# Design review: a minibinder for a 4-vinyl reductase (4VR) domain

The starting design was a 72-residue minibinder with a long N-terminal loop and two helices, set against a largely helical face of a 4VR domain-containing protein from Methanomicrobiales.

Target: MEEKLKKINPKTICDMAFAFYSQMGWFNIVKEEWDEKTKTKTITLSHTVESESFGNTGKNVCYCTAGLLAGIIEGSFGIRVQGREIKCRSKGDEHCVFTITNKPE

Starting design: MPKFKFTKKSFKPFESISDKELKEFQRILEELEEAVEKTPGNSEAFSEAVRKIFKKNRGKYQSLALKVLANQ

Co-folded model of the target and the binder:
Amino acid sequence: MEEKLKKINPKTICDMAFAFYSQMGWFNIVKEEWDEKTKTKTITLSHTVESESFGNTGKNVCYCTAGLLAGIIEGSFGIRVQGREIKCRSKGDEHCVFTITNKPE
Amino acid sequence: MPKFKFTKKSFKPFESISDKELKEFQRILEELEEAVEKTPGNSEAFSEAVRKIFKKNRGKYQSLALKVLANQ
């Protein structure tokens, strides 16, 4: 059992946390992408608790979700990142899209 | 900031989760909900709260991941 715990890397723990919150209804994950050129992780969600609650407002509203994604990544990998919503269903986009980038020092 | 709605249907995440584990995760959700209320409109402050909450409870997520892997 201890050796199995030692084999669980930060990515697996992060993915489990995302799956847990998705199963609880916070959001649904459509895809995750990595752009090596820009060092940017992009996470596409089909909905979020904010966009479902606010409805169409004409602006991005999912700042708790952005903070959740970034905070889980920071806690999983021990790095400092920031999350930003760049597309939002509350602004009329098909999905809510977030970028995760390293924080400047 | 909307109030998060966590119903019993929202807590059907994994077949292998025990009643004890579910209660522990419900307490984590309560901490997250409180953090949302304390950081209105401040995504960076909320992210910091999430980081601390997740770090404190990392072992619970690891245990859940292990159970899921063992059942595959």

The binder's second helix ran along the target helix spanning Y63 to S76, then reached toward target I13 and M16. Its first helix touched target F20, Y21, M24 and C64, while its loop lay across Q23, W26 and V49.

All structures and outcomes here were computed, and no affinity was measured. Each design was built on, and compared with, the best one so far, called the incumbent. Substitutions always refer to the binder.

## S47→K

Due to S47→K, the predicted interaction was reinforced. The serine, in the second helix, had hydrogen-bonded to the backbone of target G67 and G71. Lysine reached further, lying along G67, A70 and E74, forming a salt bridge with E74 and hydrogen-bonding to the V81 backbone. Binder R51 also paired with E74. These gains apparently outweighed the like charges of target R80 and K103 nearby. This design became the incumbent.

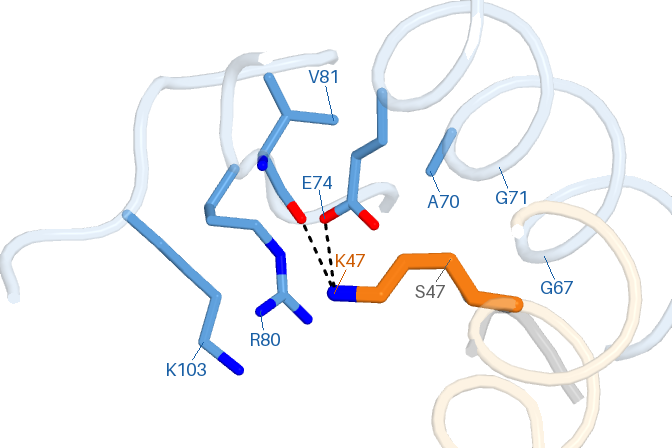
S47→K beside target G67, A70, E74 and V81, with the old side chain gray, the new one orange and target residues blue. Throughout, dashed lines are the polar contacts of just the one model drawn; a bond that most other predictions lack is treated as absent in the text.

## L32→I/Y61→F

For L32→I/Y61→F, the predicted call was essentially no change in binding. In the first helix, L32 had rested on target Y21, which isoleucine only grazed. In the second, Y61 had contacted target A17 and F20 and hydrogen-bonded to Y21; phenylalanine, lacking the hydroxyl, met I13 instead. That hydrogen bond therefore seemed dispensable in this pairing. The incumbent stayed.

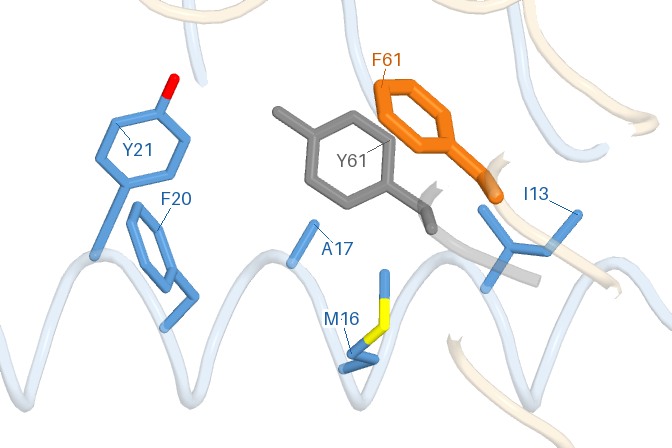
Y61→F with target I13, A17, F20 and Y21.

## S43→H/F46→M

With S43→H/F46→M, the design was predicted to bind far more loosely than the incumbent. Early in the second helix, S43 had hydrogen-bonded to the backbone of target Y63, and F46 had sat against W26, C64, G67 and L68. The variant could not be placed reliably. Histidine may have crowded the backbone, or flexible methionine may have replaced the ring poorly.

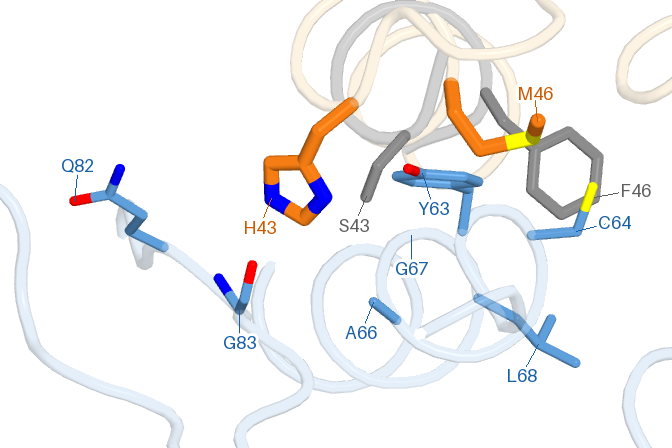
F46→M and S43→H near target Y63, C64, G67 and L68.

## S10→D/K47→R

Predicted binding after S10→D/K47→R was sharply reduced, and the binder's position became uncertain. S10, in the loop, had only brushed target Q23, whereas K47 had paired with E74. Arginine preserved the charge, but its broader tip may have fitted badly near target R80 and K103. The new aspartate could also have been responsible.

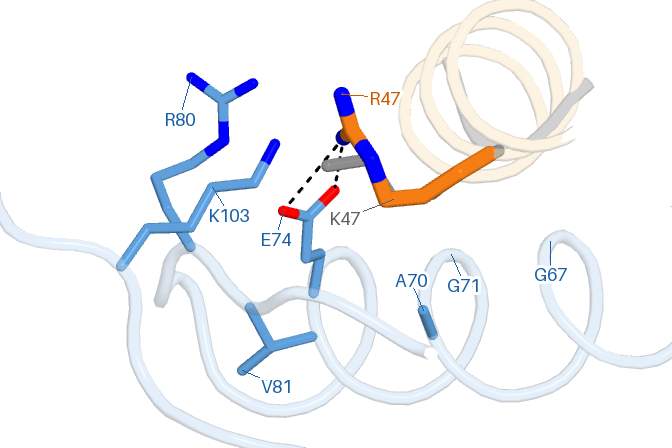
K47→R among target E74, R80, V81 and K103.

## F25→H/Y61→D

Due to F25→H/Y61→D, the modelled interaction was undermined. Histidine kept the first helix's contact with target F20, but aspartate made no lasting contact where Y61 had met A17, F20 and Y21. The binder shifted, and its L64 and L66 left target M16 and I8. Given the earlier tolerance of phenylalanine at 61, a short, charged side chain probably suited this nonpolar patch poorly, though histidine may have contributed.

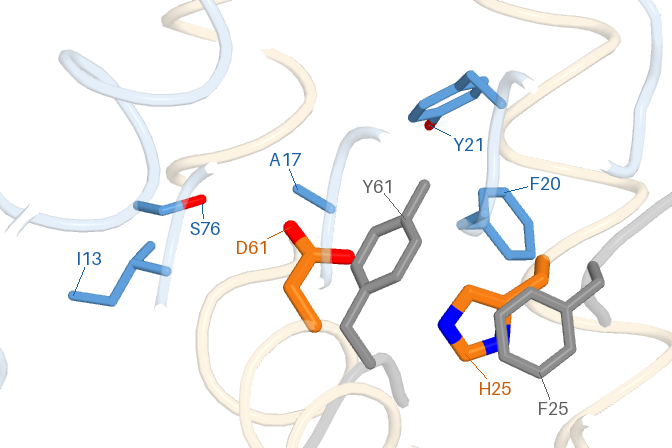
Y61→D and F25→H with target A17, F20 and Y21.

## G41→W/K47→T

The prediction for G41→W/K47→T was much weaker binding. Tryptophan, in the loop between the helices, reached target F54 and Y63, where glycine had scarcely made contact. Threonine touched only target A70, giving up the E74 salt bridge and the V81 hydrogen bond, and binder S43 lost its bond to the Y63 backbone. The added aromatic surface seemingly could not repay those polar losses.

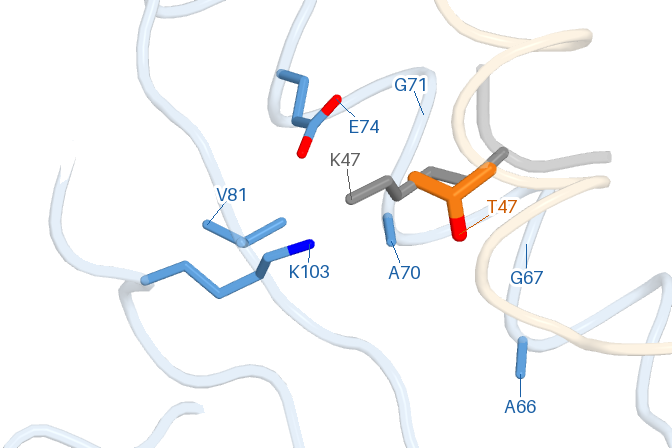
K47→T facing target A70, E74 and V81.

## S43→L/R58→E

S43→L/R58→E made a far looser predicted binder than the incumbent, with no dependable placement. These second-helix residues had hydrogen-bonded to the target backbone, S43 at Y63 and R58 at S76. Neither leucine nor charged glutamate has a side chain that can donate such a bond, so either loss could have mattered.

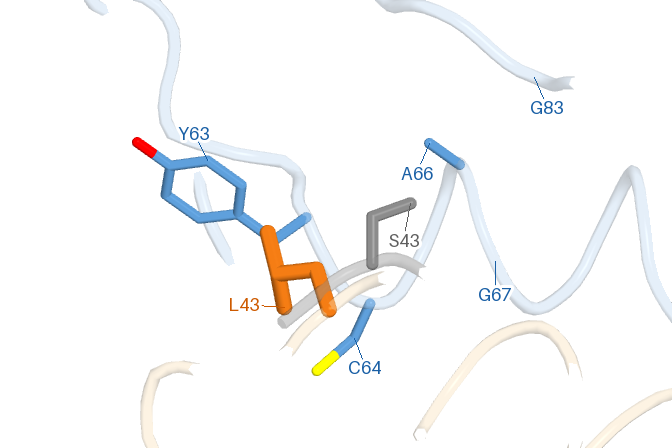
S43→L near target Y63, A66 and G67, with the variant laid onto the earlier design's pose.

## F46→D

Computed binding after F46→D fell steeply, and no convincing complex emerged. This substitution came alone, so it showed the position's importance directly. Phenylalanine had covered target W26, C64, G67 and L68. Aspartate offered little nonpolar surface and would presumably have had to bury an unpaired charge there.

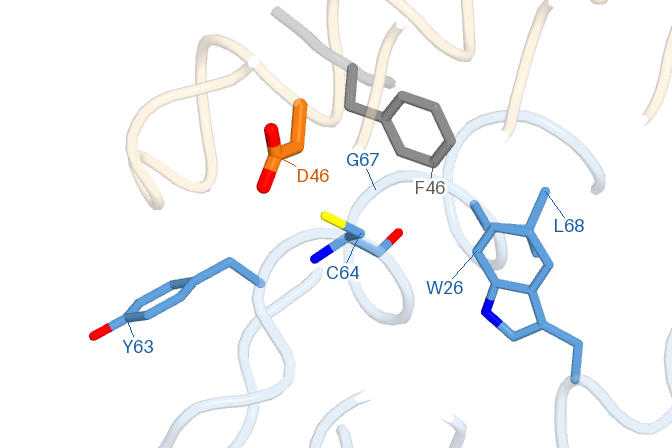
F46→D against target W26, C64, G67 and L68.

## F4→W/F46→L

Due to F4→W/F46→L, the predicted interaction was severely undermined. Both phenylalanines had leaned on target W26, and F4, in the loop, had also touched M24. The variant's placement was unresolved. If position 46 was the cause, hydrophobicity without a flat ring was not enough, but the bulkier tryptophan could not be excluded.

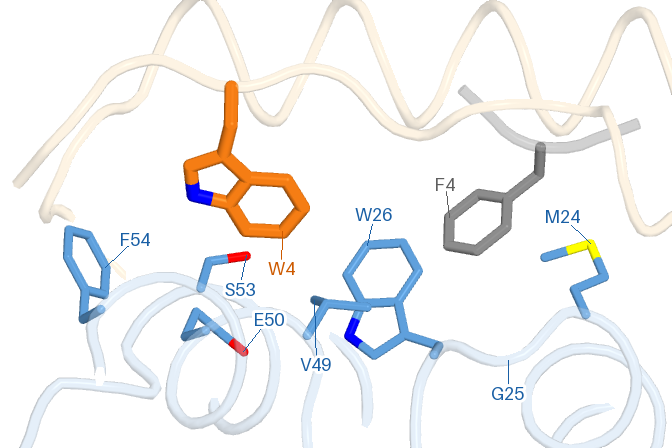
F4→W near target M24, W26 and V49, with the variant laid onto the earlier design's pose.

## F46→V/F54→S

For F46→V/F54→S, the predicted call was a large drop in binding. Valine retained target C64 and G67 but fell short of W26 and L68. Further along the second helix, binder F54 had spanned target I13, A17, I72, G75 and S76, a patch that serine merely skimmed. Shrinking both side chains likely left the core of the interface underfilled.

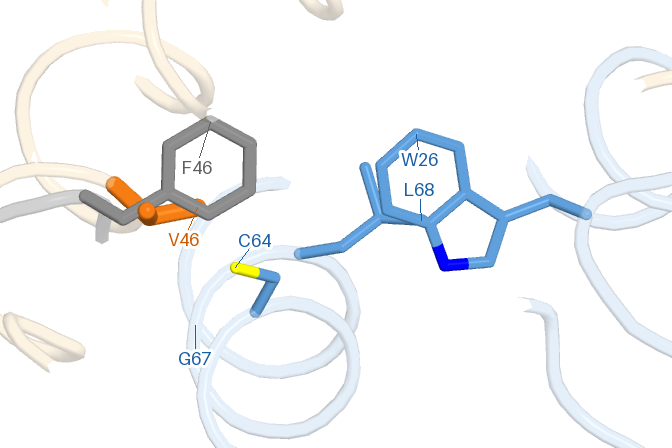
F46→V with target W26, C64, G67 and L68.

## K47→W

K47→W alone gave a binder expected to hold the target far more loosely than the incumbent, and it had no trustworthy placement. The lysine's pairing with target E74 was no longer possible. Since the original serine had docked without that salt bridge, the rigid indole probably also crowded the target helix around G67 and A70.

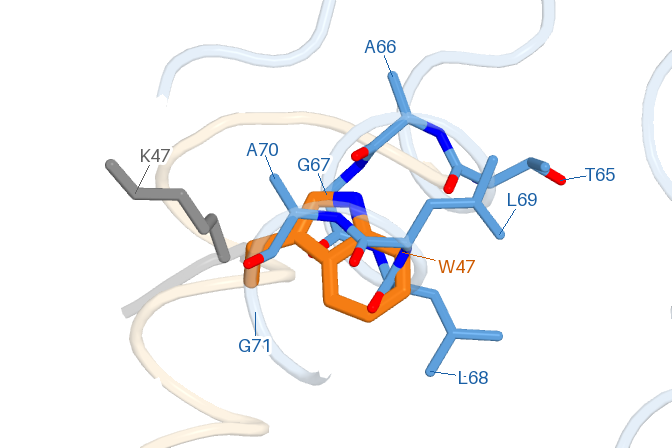
K47→W near target G67, A70 and G71, with the variant laid onto the earlier design's pose.

## K47→P/L66→I

Predicted binding after K47→P/L66→I was greatly reduced, with no settled arrangement of the chains. Proline could not reach target E74 as lysine had, and it may have distorted the second helix. Swapping L66, which had touched target I8, for its isomer looked milder but was not tested separately.

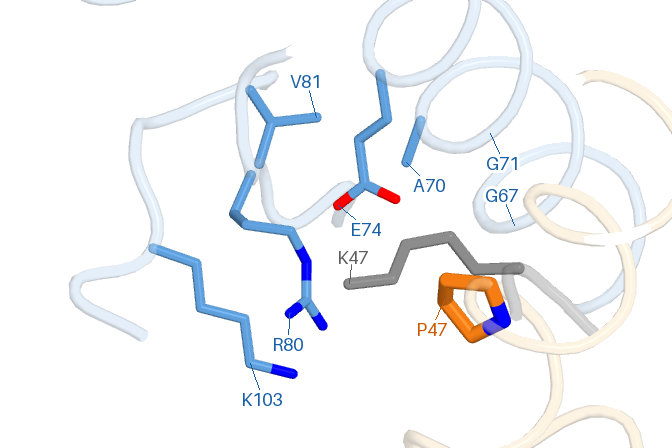
K47→P beside target G67, A70 and E74.

## L32→I/S43→T

Due to L32→I/S43→T, the modelled interaction was strengthened. Isoleucine kept leucine's contact with target Y21 and added W26. Threonine preserved serine's hydrogen bond to the Y63 backbone and, with its extra methyl group, also touched A66. L32→I had brought no net gain alongside Y61→F, but that did not isolate either substitution here. Both were carried into the new incumbent.

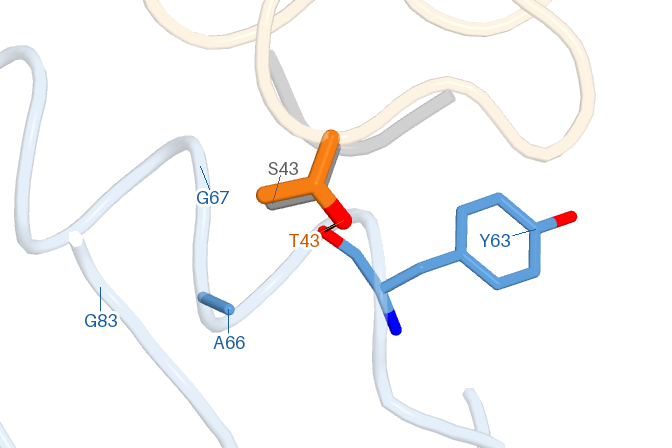
S43→T with target Y63, A66 and G67.

## K12→S/V50→A

The prediction for K12→S/V50→A was enhanced binding. K12 had made no consistent contact, whereas serine hydrogen-bonded to target Q23. Elsewhere in the binder's loop, the T7 backbone also bonded to Q23, F6 replaced F11 against it, and P13 reached target M16. In the second helix, alanine kept valine's contact with target L68 but lost G71. A better-seated loop or a closer-fitting helix could explain the gain. This design became the incumbent.

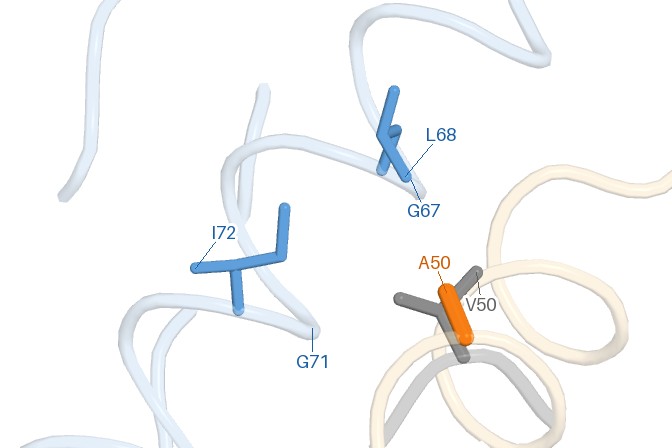
V50→A facing target G67, L68, G71 and I72.

## F4→E/Q62→V

F4→E/Q62→V was predicted to bind about as tightly as the incumbent. Glutamate gave up the loop's F4 contacts with target M24, G25, W26 and V49, and the hydrogen bonds to Q23 disappeared. In the second helix, valine touched target I8 and I13 as glutamine had, and binder L69 reached I8. Either the loop contacts mattered little or the helix compensated. Neither substitution was kept.

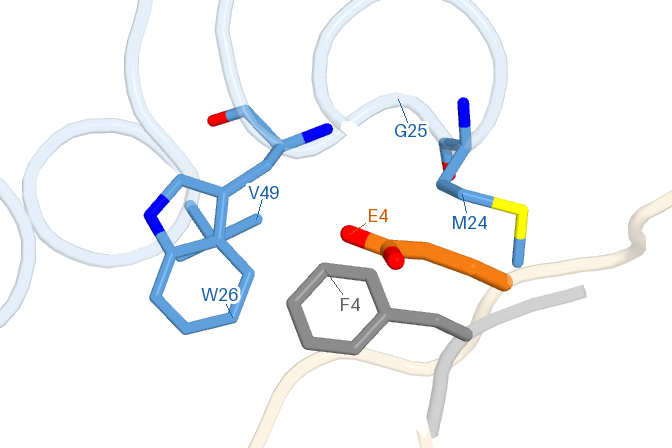
F4→E near target M24, G25, W26 and V49.

## F14→V

Computed binding after F14→V was reduced. This loop phenylalanine had lain against target A19, F20 and Q23, while valine made no stable contact. Binder F6, T7 and S12 also lost hold of Q23, although Y61 regained its bond to target Y21. The previous design had shed the Q23 hydrogen bonds at no net cost, so the ring's own packing was the likelier loss.

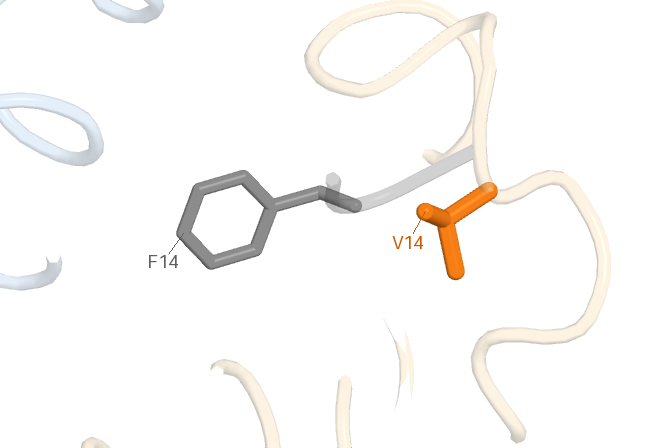
F14→V with the old binder laid onto the new pose and no target residue close enough to draw.

## K55→L

K55→L left the predicted interaction essentially undisturbed. Both side chains touched only target G75 from the second helix, and binder R58 lost its hydrogen bond to that residue's backbone. Neither the lysine's charge nor that bond appeared critical. The incumbent was retained.

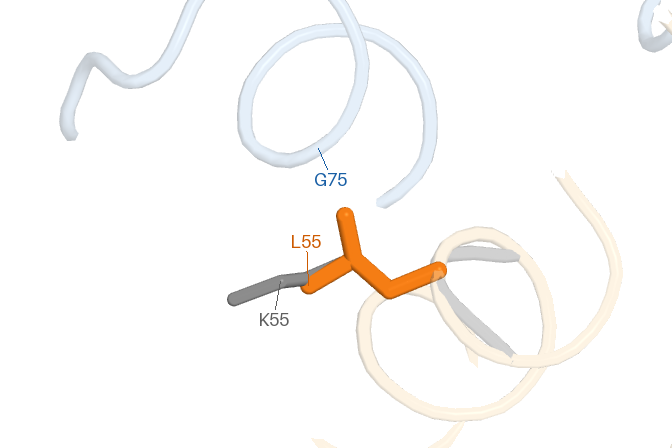
K55→L beside target G75.

## P2→S/F46→Y

For P2→S/F46→Y, the predicted call was far weaker binding, and the complex could not be modelled with confidence. P2 had touched target V49 from near the binder's N-terminus. Tyrosine kept the ring at 46 but would have brought a hydroxyl to the nonpolar site at target W26, C64 and L68. That was a plausible cause, though losing the proline may have contributed.

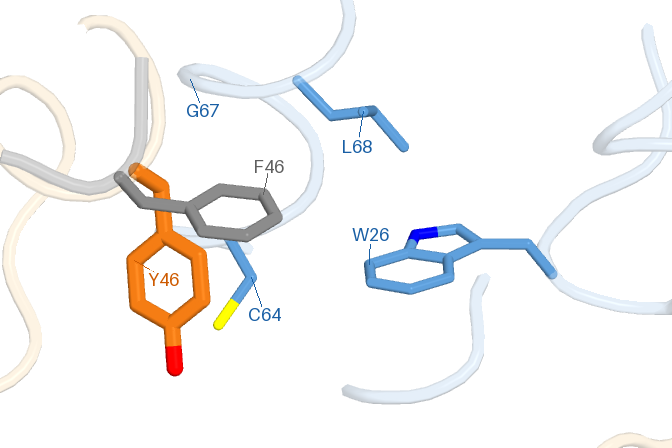
F46→Y against target W26, C64, G67 and L68.

## The resulting design

The best design carried K12→S/L32→I/S43→T/S47→K/V50→A. It was predicted to bind far better than the start, with a confidently modelled interface.

Final design: MPKFKFTKKSFSPFESISDKELKEFQRILEEIEEAVEKTPGNTEAFKEAARKIFKKNRGKYQSLALKVLANQ

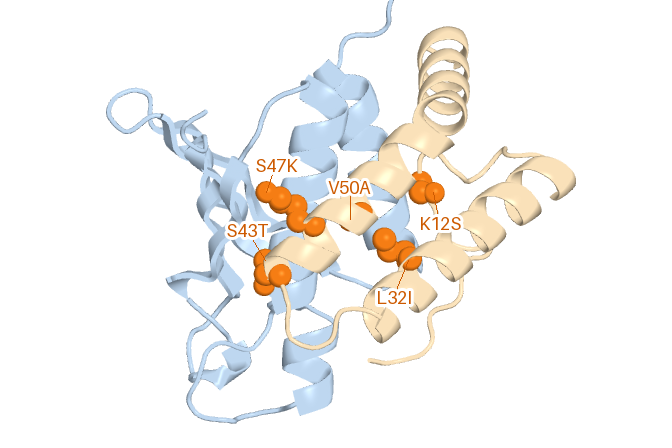
The final complex, with the target pale blue, the binder pale orange and side chains that differ from the start as orange spheres.

## What the target wants

The predictions favored phenylalanine at binder position 46, covering target W26, C64, G67 and L68. Every design that replaced it fared far worse, though only aspartate was tried alone. They also favored lysine at 47, reaching target E74 and the V81 backbone, and phenylalanine at 14, against A19, F20 and Q23. With less direct evidence, they supported a large hydrophobe at 54 near target I13 and I72, an aromatic at 61, and a small hydroxyl-bearing residue at 43 for the Y63 backbone.

Binder I32 with T43, and S12 with A50, were favored as pairs. Positions 4, 55 and 62 looked more permissive. The predictions argued against charge at 46, tryptophan at 47 and valine at 14 and, more tentatively, against bulk at 43, aspartate at 61, and arginine, threonine or proline at 47.